# Changing an antibody's interface with the exodeoxyribonuclease 7 small subunit

Our target is the exodeoxyribonuclease 7 small subunit from Clostridiaceae.

Target sequence: MNLKLQSNDSFEVAIKKLEEIVMLLDEGKLTLDETLTLYEEGIRIYRYCNRKLDNAEQKISLMMNENKVPFDFAESDDFKGE

Starting antibody Fv, numbered sequentially along each chain: VH: QVQLQESGAEVMKPGASVKISCKATGYTFTDDDIEWVKQRPGHGLEWIGEIYPGSGSTYYNEKFKGKATFTADTSSNTAYMQLSSLTSEDSAVYYCARGYMAFEYWGQGTTLTVSS VL: DIELTQSPATLSVTPGDSVSLSCRASQSVVNILHWYQQKSHESPRLLIKYASTLASGIPSRFSGSGSGTDFTLSINSVETEDFGMYFCQQNFLGPETFGGGTKLEIK

Predicted starting complex, target first:
Amino acid sequence: MNLKLQSNDSFEVAIKKLEEIVMLLDEGKLTLDETLTLYEEGIRIYRYCNRKLDNAEQKISLMMNENKVPFDFAESDDFKGE
Amino acid sequence: QVQLQESGAEVMKPGASVKISCKATGYTFTDDDIEWVKQRPGHGLEWIGEIYPGSGSTYYNEKFKGKATFTADTSSNTAYMQLSSLTSEDSAVYYCARGYMAFEYWGQGTTLTVSS
Amino acid sequence: DIELTQSPATLSVTPGDSVSLSCRASQSVVNILHWYQQKSHESPRLLIKYASTLASGIPSRFSGSGSGTDFTLSINSVETEDFGMYFCQQNFLGPETFGGGTKLEIK
């Protein structure tokens, strides 16, 4: 595994890369420039992971809309029955 | 204990295909990626790519796209690398290794000889 | 691709000598550099991870230093089992790459 984010990284791989970056930043062995480099990469991976989660949420919403049975996660008064 | 056991040595003709296996024991196969490395005398070690058995994701060095194909069988804890359209340049020792960043565990290596 | 240049190509020493092996990257790899030992007819063995962290089970006579582009593997008081090949590896930026190796041989 390489540390920099790749455009086809899975969510699980991206999370492992982010965890590794956080560990390296916490060790305090890096120069200022190296710390900034890893911090910027950490932010890119964080945003990538958030996009992956947003896409998963959208896919779940589409699945629930195709299944027009009642949902239990909202108050009954808010339920649309579709 | 963690072990990676590769398939035995292969002698192949140019143009053929070969499939090298890497059986993992002593850890949860889906927790880590499997790395593939080529070693030729005079060319050192070359990273071929990796497969993450948990997600099924594959990542290839551009130099080996179209040459190498990775698969994994989670029911047998075995990773596979297929090499296609073999040439003499594919004659090497091929390793599988386990690890995210540092390759902590290595297979014993599979010697491939491609000769006319 | 990040090129790793190892020097010297060969290092001839007597057991008990202390040595340093160099690995230089064509661009910064931060500290994302690892060292491996490979003896004849054996698989590589991890020695050092992240430039300076000793891998499990590796003798304390091995140490690593450096960051960015310049890295060093040091062996204090070389023992007879230490002769073989030494490779550096980076995996900061894909594709992962290895150095060409340094051969440590008996004088």

Every structure here, and every verdict on whether a change helps binding, is computed rather than measured.

## Trial 1: Heavy M101F and light E96D

We begin with a pair, heavy M101F and light E96D. Heavy M101 rests against target M1, N2, L3 and E20, while light E96 touches N2 and hydrogen-bonds to the backbone of M1.

Our model estimates that the pair diminishes binding, so the starting antibody remains our working design. The phenylalanine keeps the methionine's partners and adds target K17, but the shorter aspartate only grazes M1 and N2. Lost reach may be the trouble, though we cannot separate the changes.

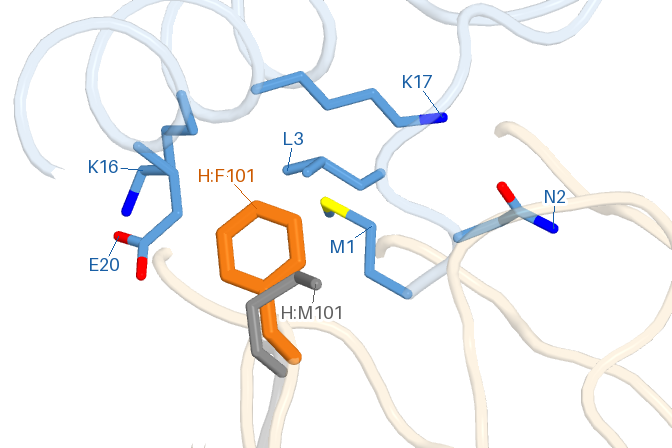
Heavy M101F beside target M1, N2, L3, K17 and E20, with the old side chain gray, the new one orange and the target blue. Here and below, any dashes link polar atoms that lie close in one sampled model; the text counts only contacts that most of the models share.

## Trial 2: Heavy S55H

Next comes heavy S55H, in CDR-H2, where the serine just brushes target S10.

Predicted binding is better than that of the working design, and we keep the change. The histidine lies against target E12, so the gain plausibly comes from reaching helix surface that serine cannot.

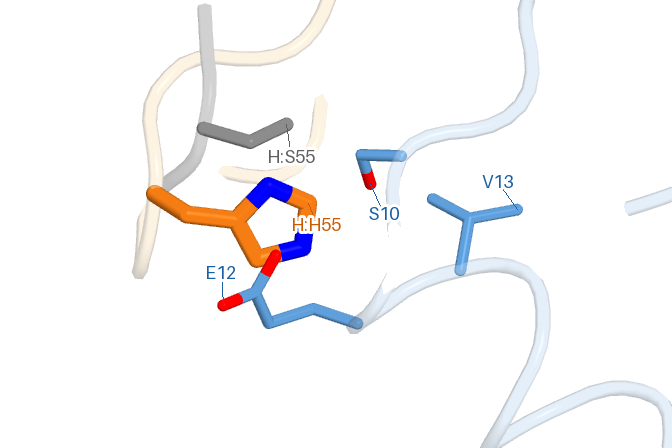
Heavy S55H with target S10, E12 and V13.

## Trial 3: Light Y50E and light G94H

Now take light Y50E with light G94H. The tyrosine hydrogen-bonds to target E20 and leans on L24; the glycine scarcely meets target N2.

Here's the takeaway: predicted binding deteriorates sharply, and we keep neither. The histidine hydrogen-bonds to target N2 and touches Q6, but the glutamate gives up the tyrosine's contacts and puts negative charge beside target E20. Repulsion is a reasonable suspect, although the histidine's bulk may also contribute.

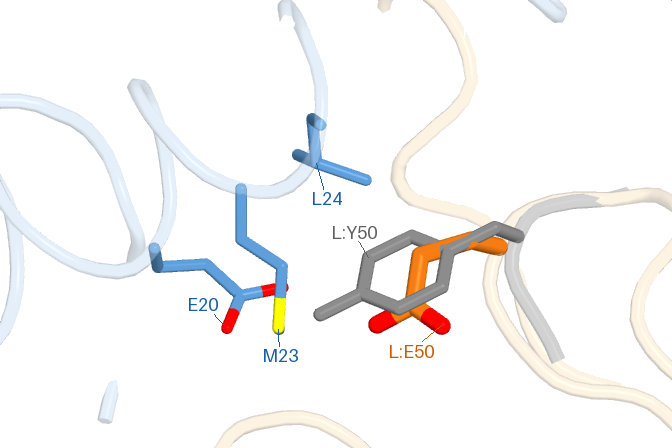
Light Y50E with target E20, M23 and L24.

## Trial 4: Light E96Q

Light E96Q removes a charge while preserving length. In the working design, this glutamate sits against target N2.

When the change is modeled, the complex is destabilized, so glutamate stays. The glutamine hydrogen-bonds to target N2, but contacts shift elsewhere: some appear, while heavy Y59 lets go of target S10 and V13, and heavy M101 of target E20. The cost may lie in that rearrangement.

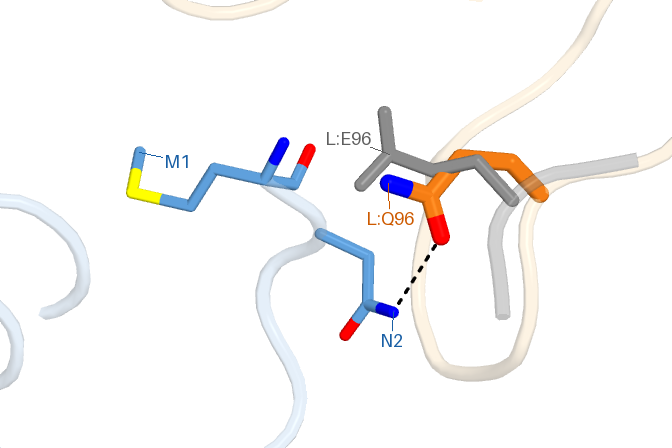
Light E96Q with target M1 and N2.

## Trial 5: Light G94R

Light G94R puts a long, positive side chain into CDR-L3, where glycine only grazes target N2.

Our model estimates that this greatly diminishes binding, and we discard it. The antibody can no longer be placed reliably on the target, so we have no contacts to read. Arginine may simply be too large here.

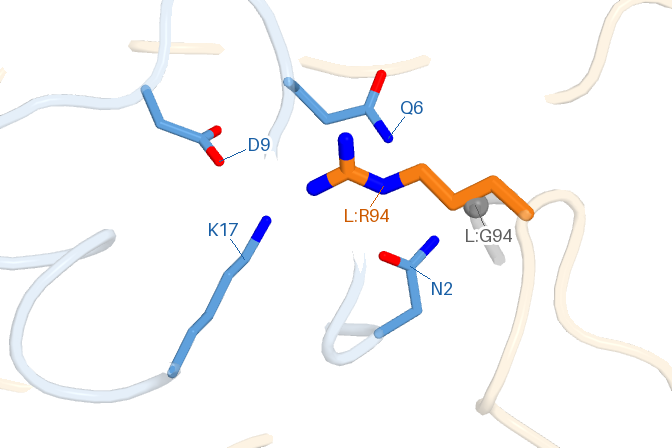
Light G94R with target N2, Q6, D9 and K17.

## Trial 6: Heavy M101L

Heavy M101L trades a flexible hydrophobic side chain for a branched one. The methionine currently touches target M1, L3 and E20.

Predicted binding is on par with the working design, so we retain methionine. Leucine covers target M1, N2 and L3, suggesting that a similarly sized nonpolar residue can do much the same job.

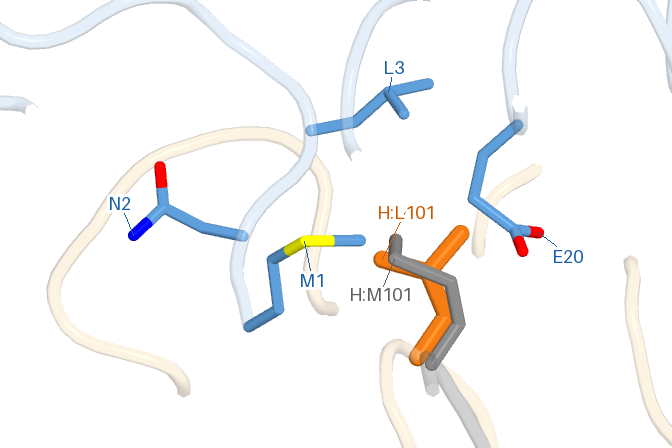
Heavy M101L with target M1, N2, L3 and E20.

## Trial 7: Light G94S

With light G94S, we return to the glycine that hardly reaches target N2.

The takeaway is that predicted binding improves, and serine joins the working design. It nestles against target N2 and Q6, hydrogen-bonding to Q6. A small polar side chain seems to fit this stretch of target loop in a way arginine does not.

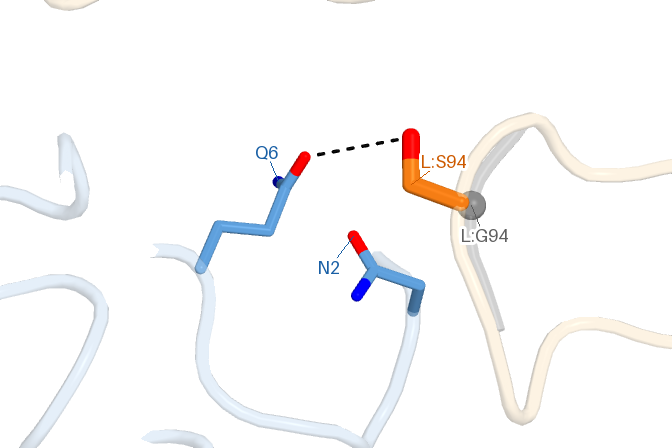
Light G94S with target N2 and Q6.

## Trial 8: Light N91D

Light N91D turns an amide into an acid. The asparagine hydrogen-bonds to the backbone of target M1, and its own backbone pairs with that of target L3.

When this is modeled, the complex's stability is essentially unaffected, and asparagine stays. Aspartate preserves the backbone pairing but loses the bond to M1, while heavy Y100 loses contact with target E20. The contacts don't explain why those losses cost so little.

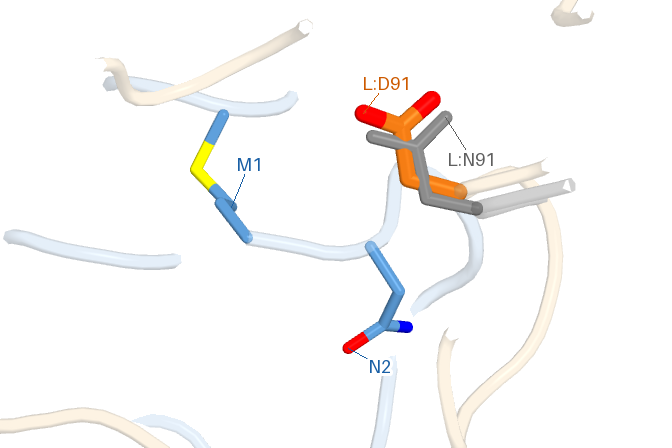
Light N91D with target M1 and N2.

## Trial 9: Light F92Y

Next door, light F92Y adds a hydroxyl. The phenylalanine lies against target K4 and makes backbone-to-backbone hydrogen bonds with L3 and K4.

Our model estimates that binding hardly changes, so the working design stands. Tyrosine makes the same contacts, which makes sense if the backbone and ring do the work.

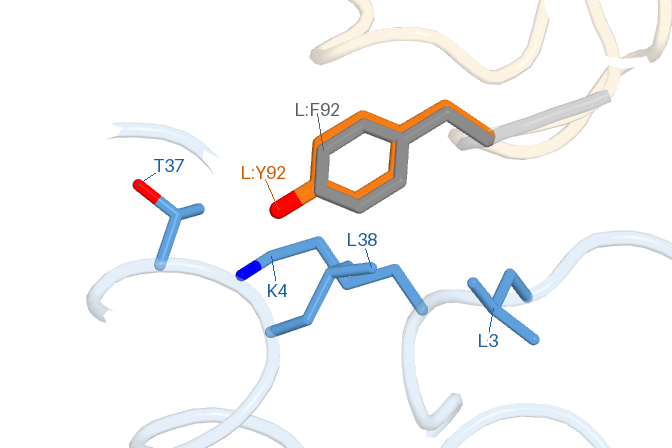
Light F92Y with target L3, K4, T37 and L38.

## Trial 10: Heavy Y59F and light V30I

Now consider heavy Y59F with light V30I. The tyrosine touches target N8, D9 and V13 and hydrogen-bonds to the backbone of S10. The valine meets target E34, T37 and L38.

Predicted binding is far worse than the working design's, and both changes are dropped. Isoleucine keeps the valine's partners, whereas phenylalanine loses the S10 bond and touches only target Q6 and N8. That points toward the missing hydroxyl, although neither change is tested alone.

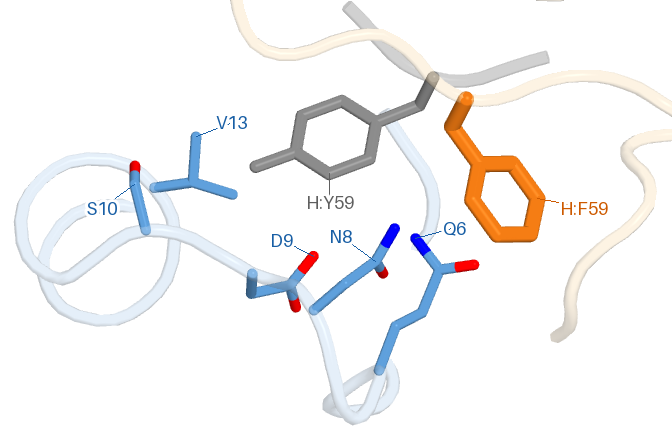
Heavy Y59F with target Q6, N8, D9, S10 and V13.

## Trial 11: Heavy Y100W

Heavy Y100W enlarges a ring in CDR-H3. The tyrosine contacts target M1, K16 and E20, hydrogen-bonds to E20, and pairs its backbone with that of M1.

The takeaway here: predicted binding deteriorates badly, so we decline the change. Tryptophan still touches target M1 and K16, but the hydrogen bonds are gone. Its bulk may pull the loop's backbone away from M1.

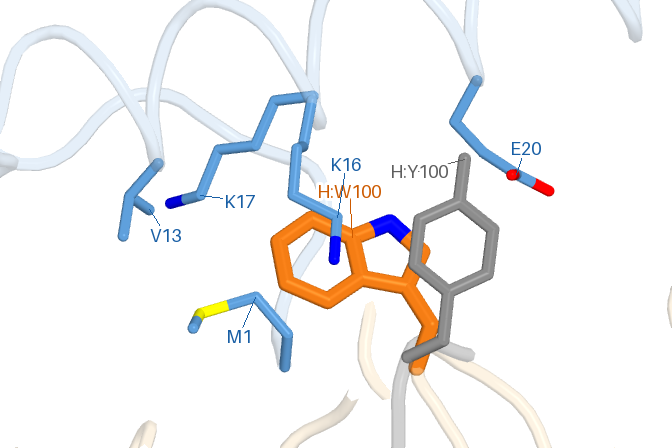
Heavy Y100W with target M1, K16 and E20.

## Trial 12: Light N31D

Light N31D adds a negative charge in CDR-L1, where asparagine only skims target L30 and E34.

When it is modeled, the complex is strongly destabilized, and asparagine stays. Aspartate touches those residues just as lightly; elsewhere, light T53 gains a hydrogen bond to target K29 and heavy Y100 loses its bond to target E20. Repulsion from target E34 could be responsible, since charges act without close contact.

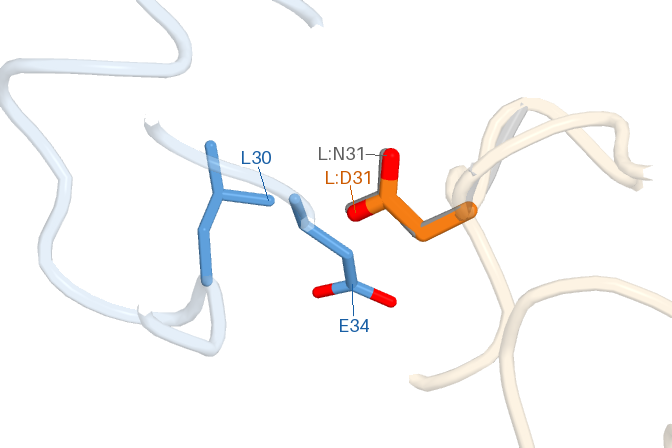
Light N31D with target L30 and E34.

## Trial 13: Light E96T

Light E96T substitutes a short, branched residue for the glutamate, which now hydrogen-bonds to the backbone of target M1.

Our model estimates that binding is greatly diminished, so we keep glutamate. Threonine makes no lasting contact with the target, probably because it cannot reach M1.

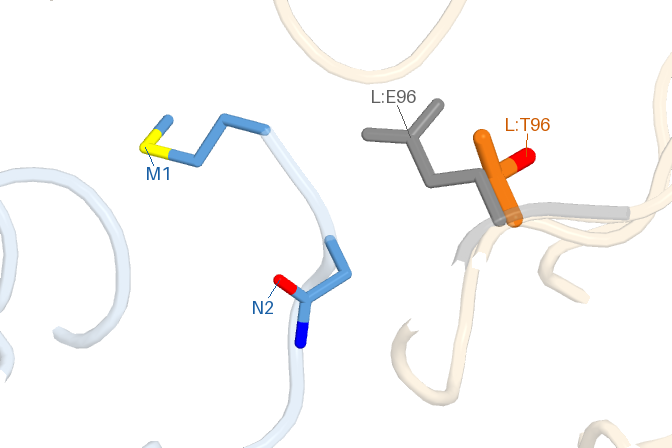
Light E96T with target M1 and N2.

## Trial 14: Heavy Y100G and light F92Y

Here heavy Y100G comes with light F92Y. Heavy Y100 touches target M1, K16 and E20, hydrogen-bonding to E20 and the M1 backbone. Light F92 rests on target K4 and pairs with the backbone of L3 and K4.

Predicted binding is better than the working design's, and we carry both forward. Glycine retains only the backbone bond to target M1, while light Y92 reproduces the phenylalanine's contacts. Because light F92Y alone was neutral, the glycine likely supplies the gain. Recall that tryptophan lost this backbone bond: perhaps it matters more than the ring, and glycine lets the loop settle comfortably around it.

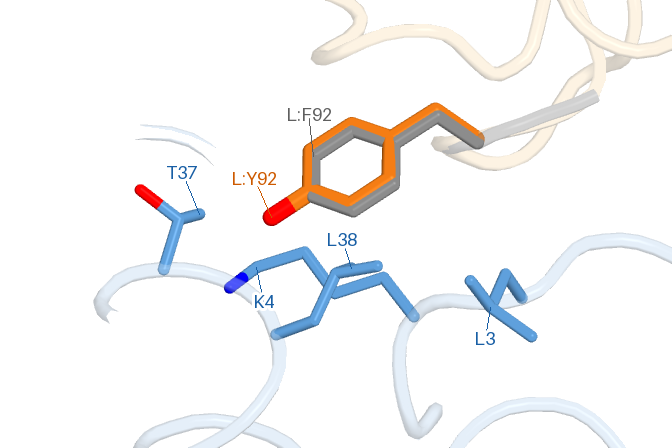
Light F92Y with target L3, K4, T37 and L38.

## Trial 15: Light I32W

Light I32W places a broad aromatic ring where isoleucine meets target L3.

Our takeaway is that predicted binding deteriorates severely, and isoleucine stays. No dependable arrangement of the complex emerges, so crowding around target L3 is only a guess.

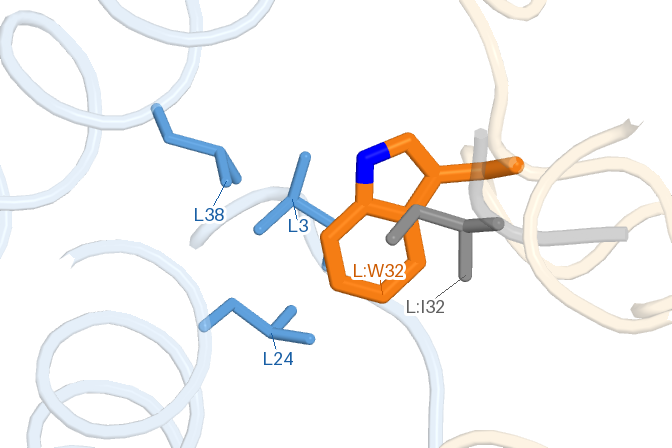
Light I32W with target L3, L24 and L38.

## Trial 16: Light E96Q

Light E96Q returns in the updated working design, where the glutamate hydrogen-bonds to the backbone of target M1.

When it is modeled this time, the complex is about as stable as before, and we retain glutamate. Glutamine only grazes target M1 and N2, so its contacts don't explain the tolerance. The effect of a change apparently depends on the surrounding design.

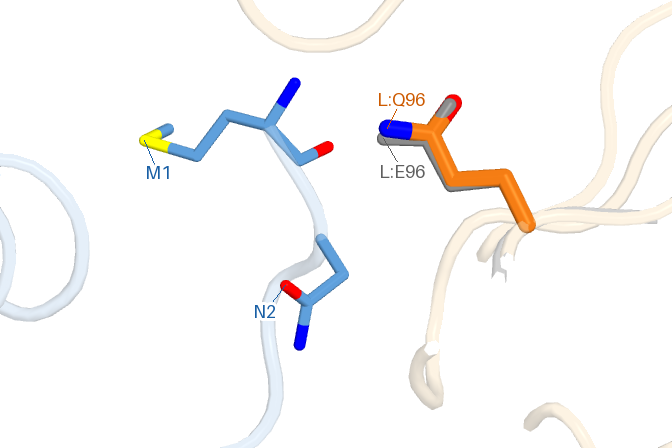
Light E96Q with target M1 and N2.

## What this target wants from a binder

The best design carries heavy S55H and Y100G with light F92Y and G94S. It is predicted to bind far better than the start, with a confidently modeled interface.

Its sequence: VH: QVQLQESGAEVMKPGASVKISCKATGYTFTDDDIEWVKQRPGHGLEWIGEIYPGHGSTYYNEKFKGKATFTADTSSNTAYMQLSSLTSEDSAVYYCARGGMAFEYWGQGTTLTVSS VL: DIELTQSPATLSVTPGDSVSLSCRASQSVVNILHWYQQKSHESPRLLIKYASTLASGIPSRFSGSGSGTDFTLSINSVETEDFGMYFCQQNYLSPETFGGGTKLEIK

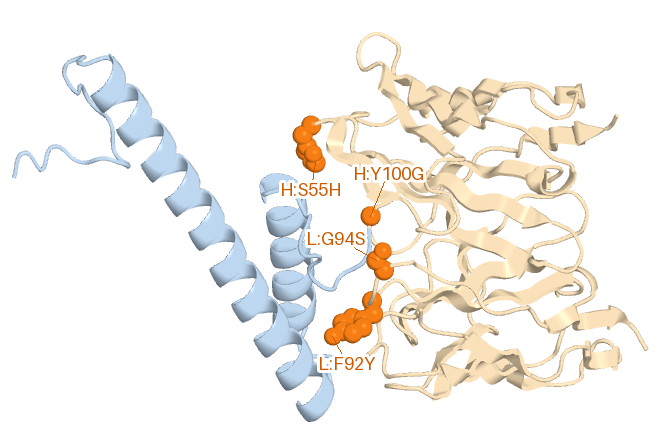
The whole final complex, with the target pale blue, the antibody pale orange and the changed side chains as orange spheres.

The predictions favor a grip on the backbone of the target's first residues. Heavy E35, E50 and G100 and light N91 and E96 all hydrogen-bond to target M1, the acids perhaps complementing its positive amino terminus. Light N91 and Y92 extend that grip along target L3 and K4.

Around this core, they favor glycine at heavy 100, a small polar serine at light 94, and a long polar residue at light 96, most dependably glutamate. Methionine or leucine serves at heavy 101, and phenylalanine or tyrosine at light 92. Farther out, they favor histidine at heavy 55 against target E12, and keeping the hydrogen-bonding tyrosines at heavy 59 and light 50, though those were only changed in pairs.

They warn against tryptophan at heavy 100 or light 32, arginine at light 94, shortening light 96, and placing acids near target E34 or, probably, E20.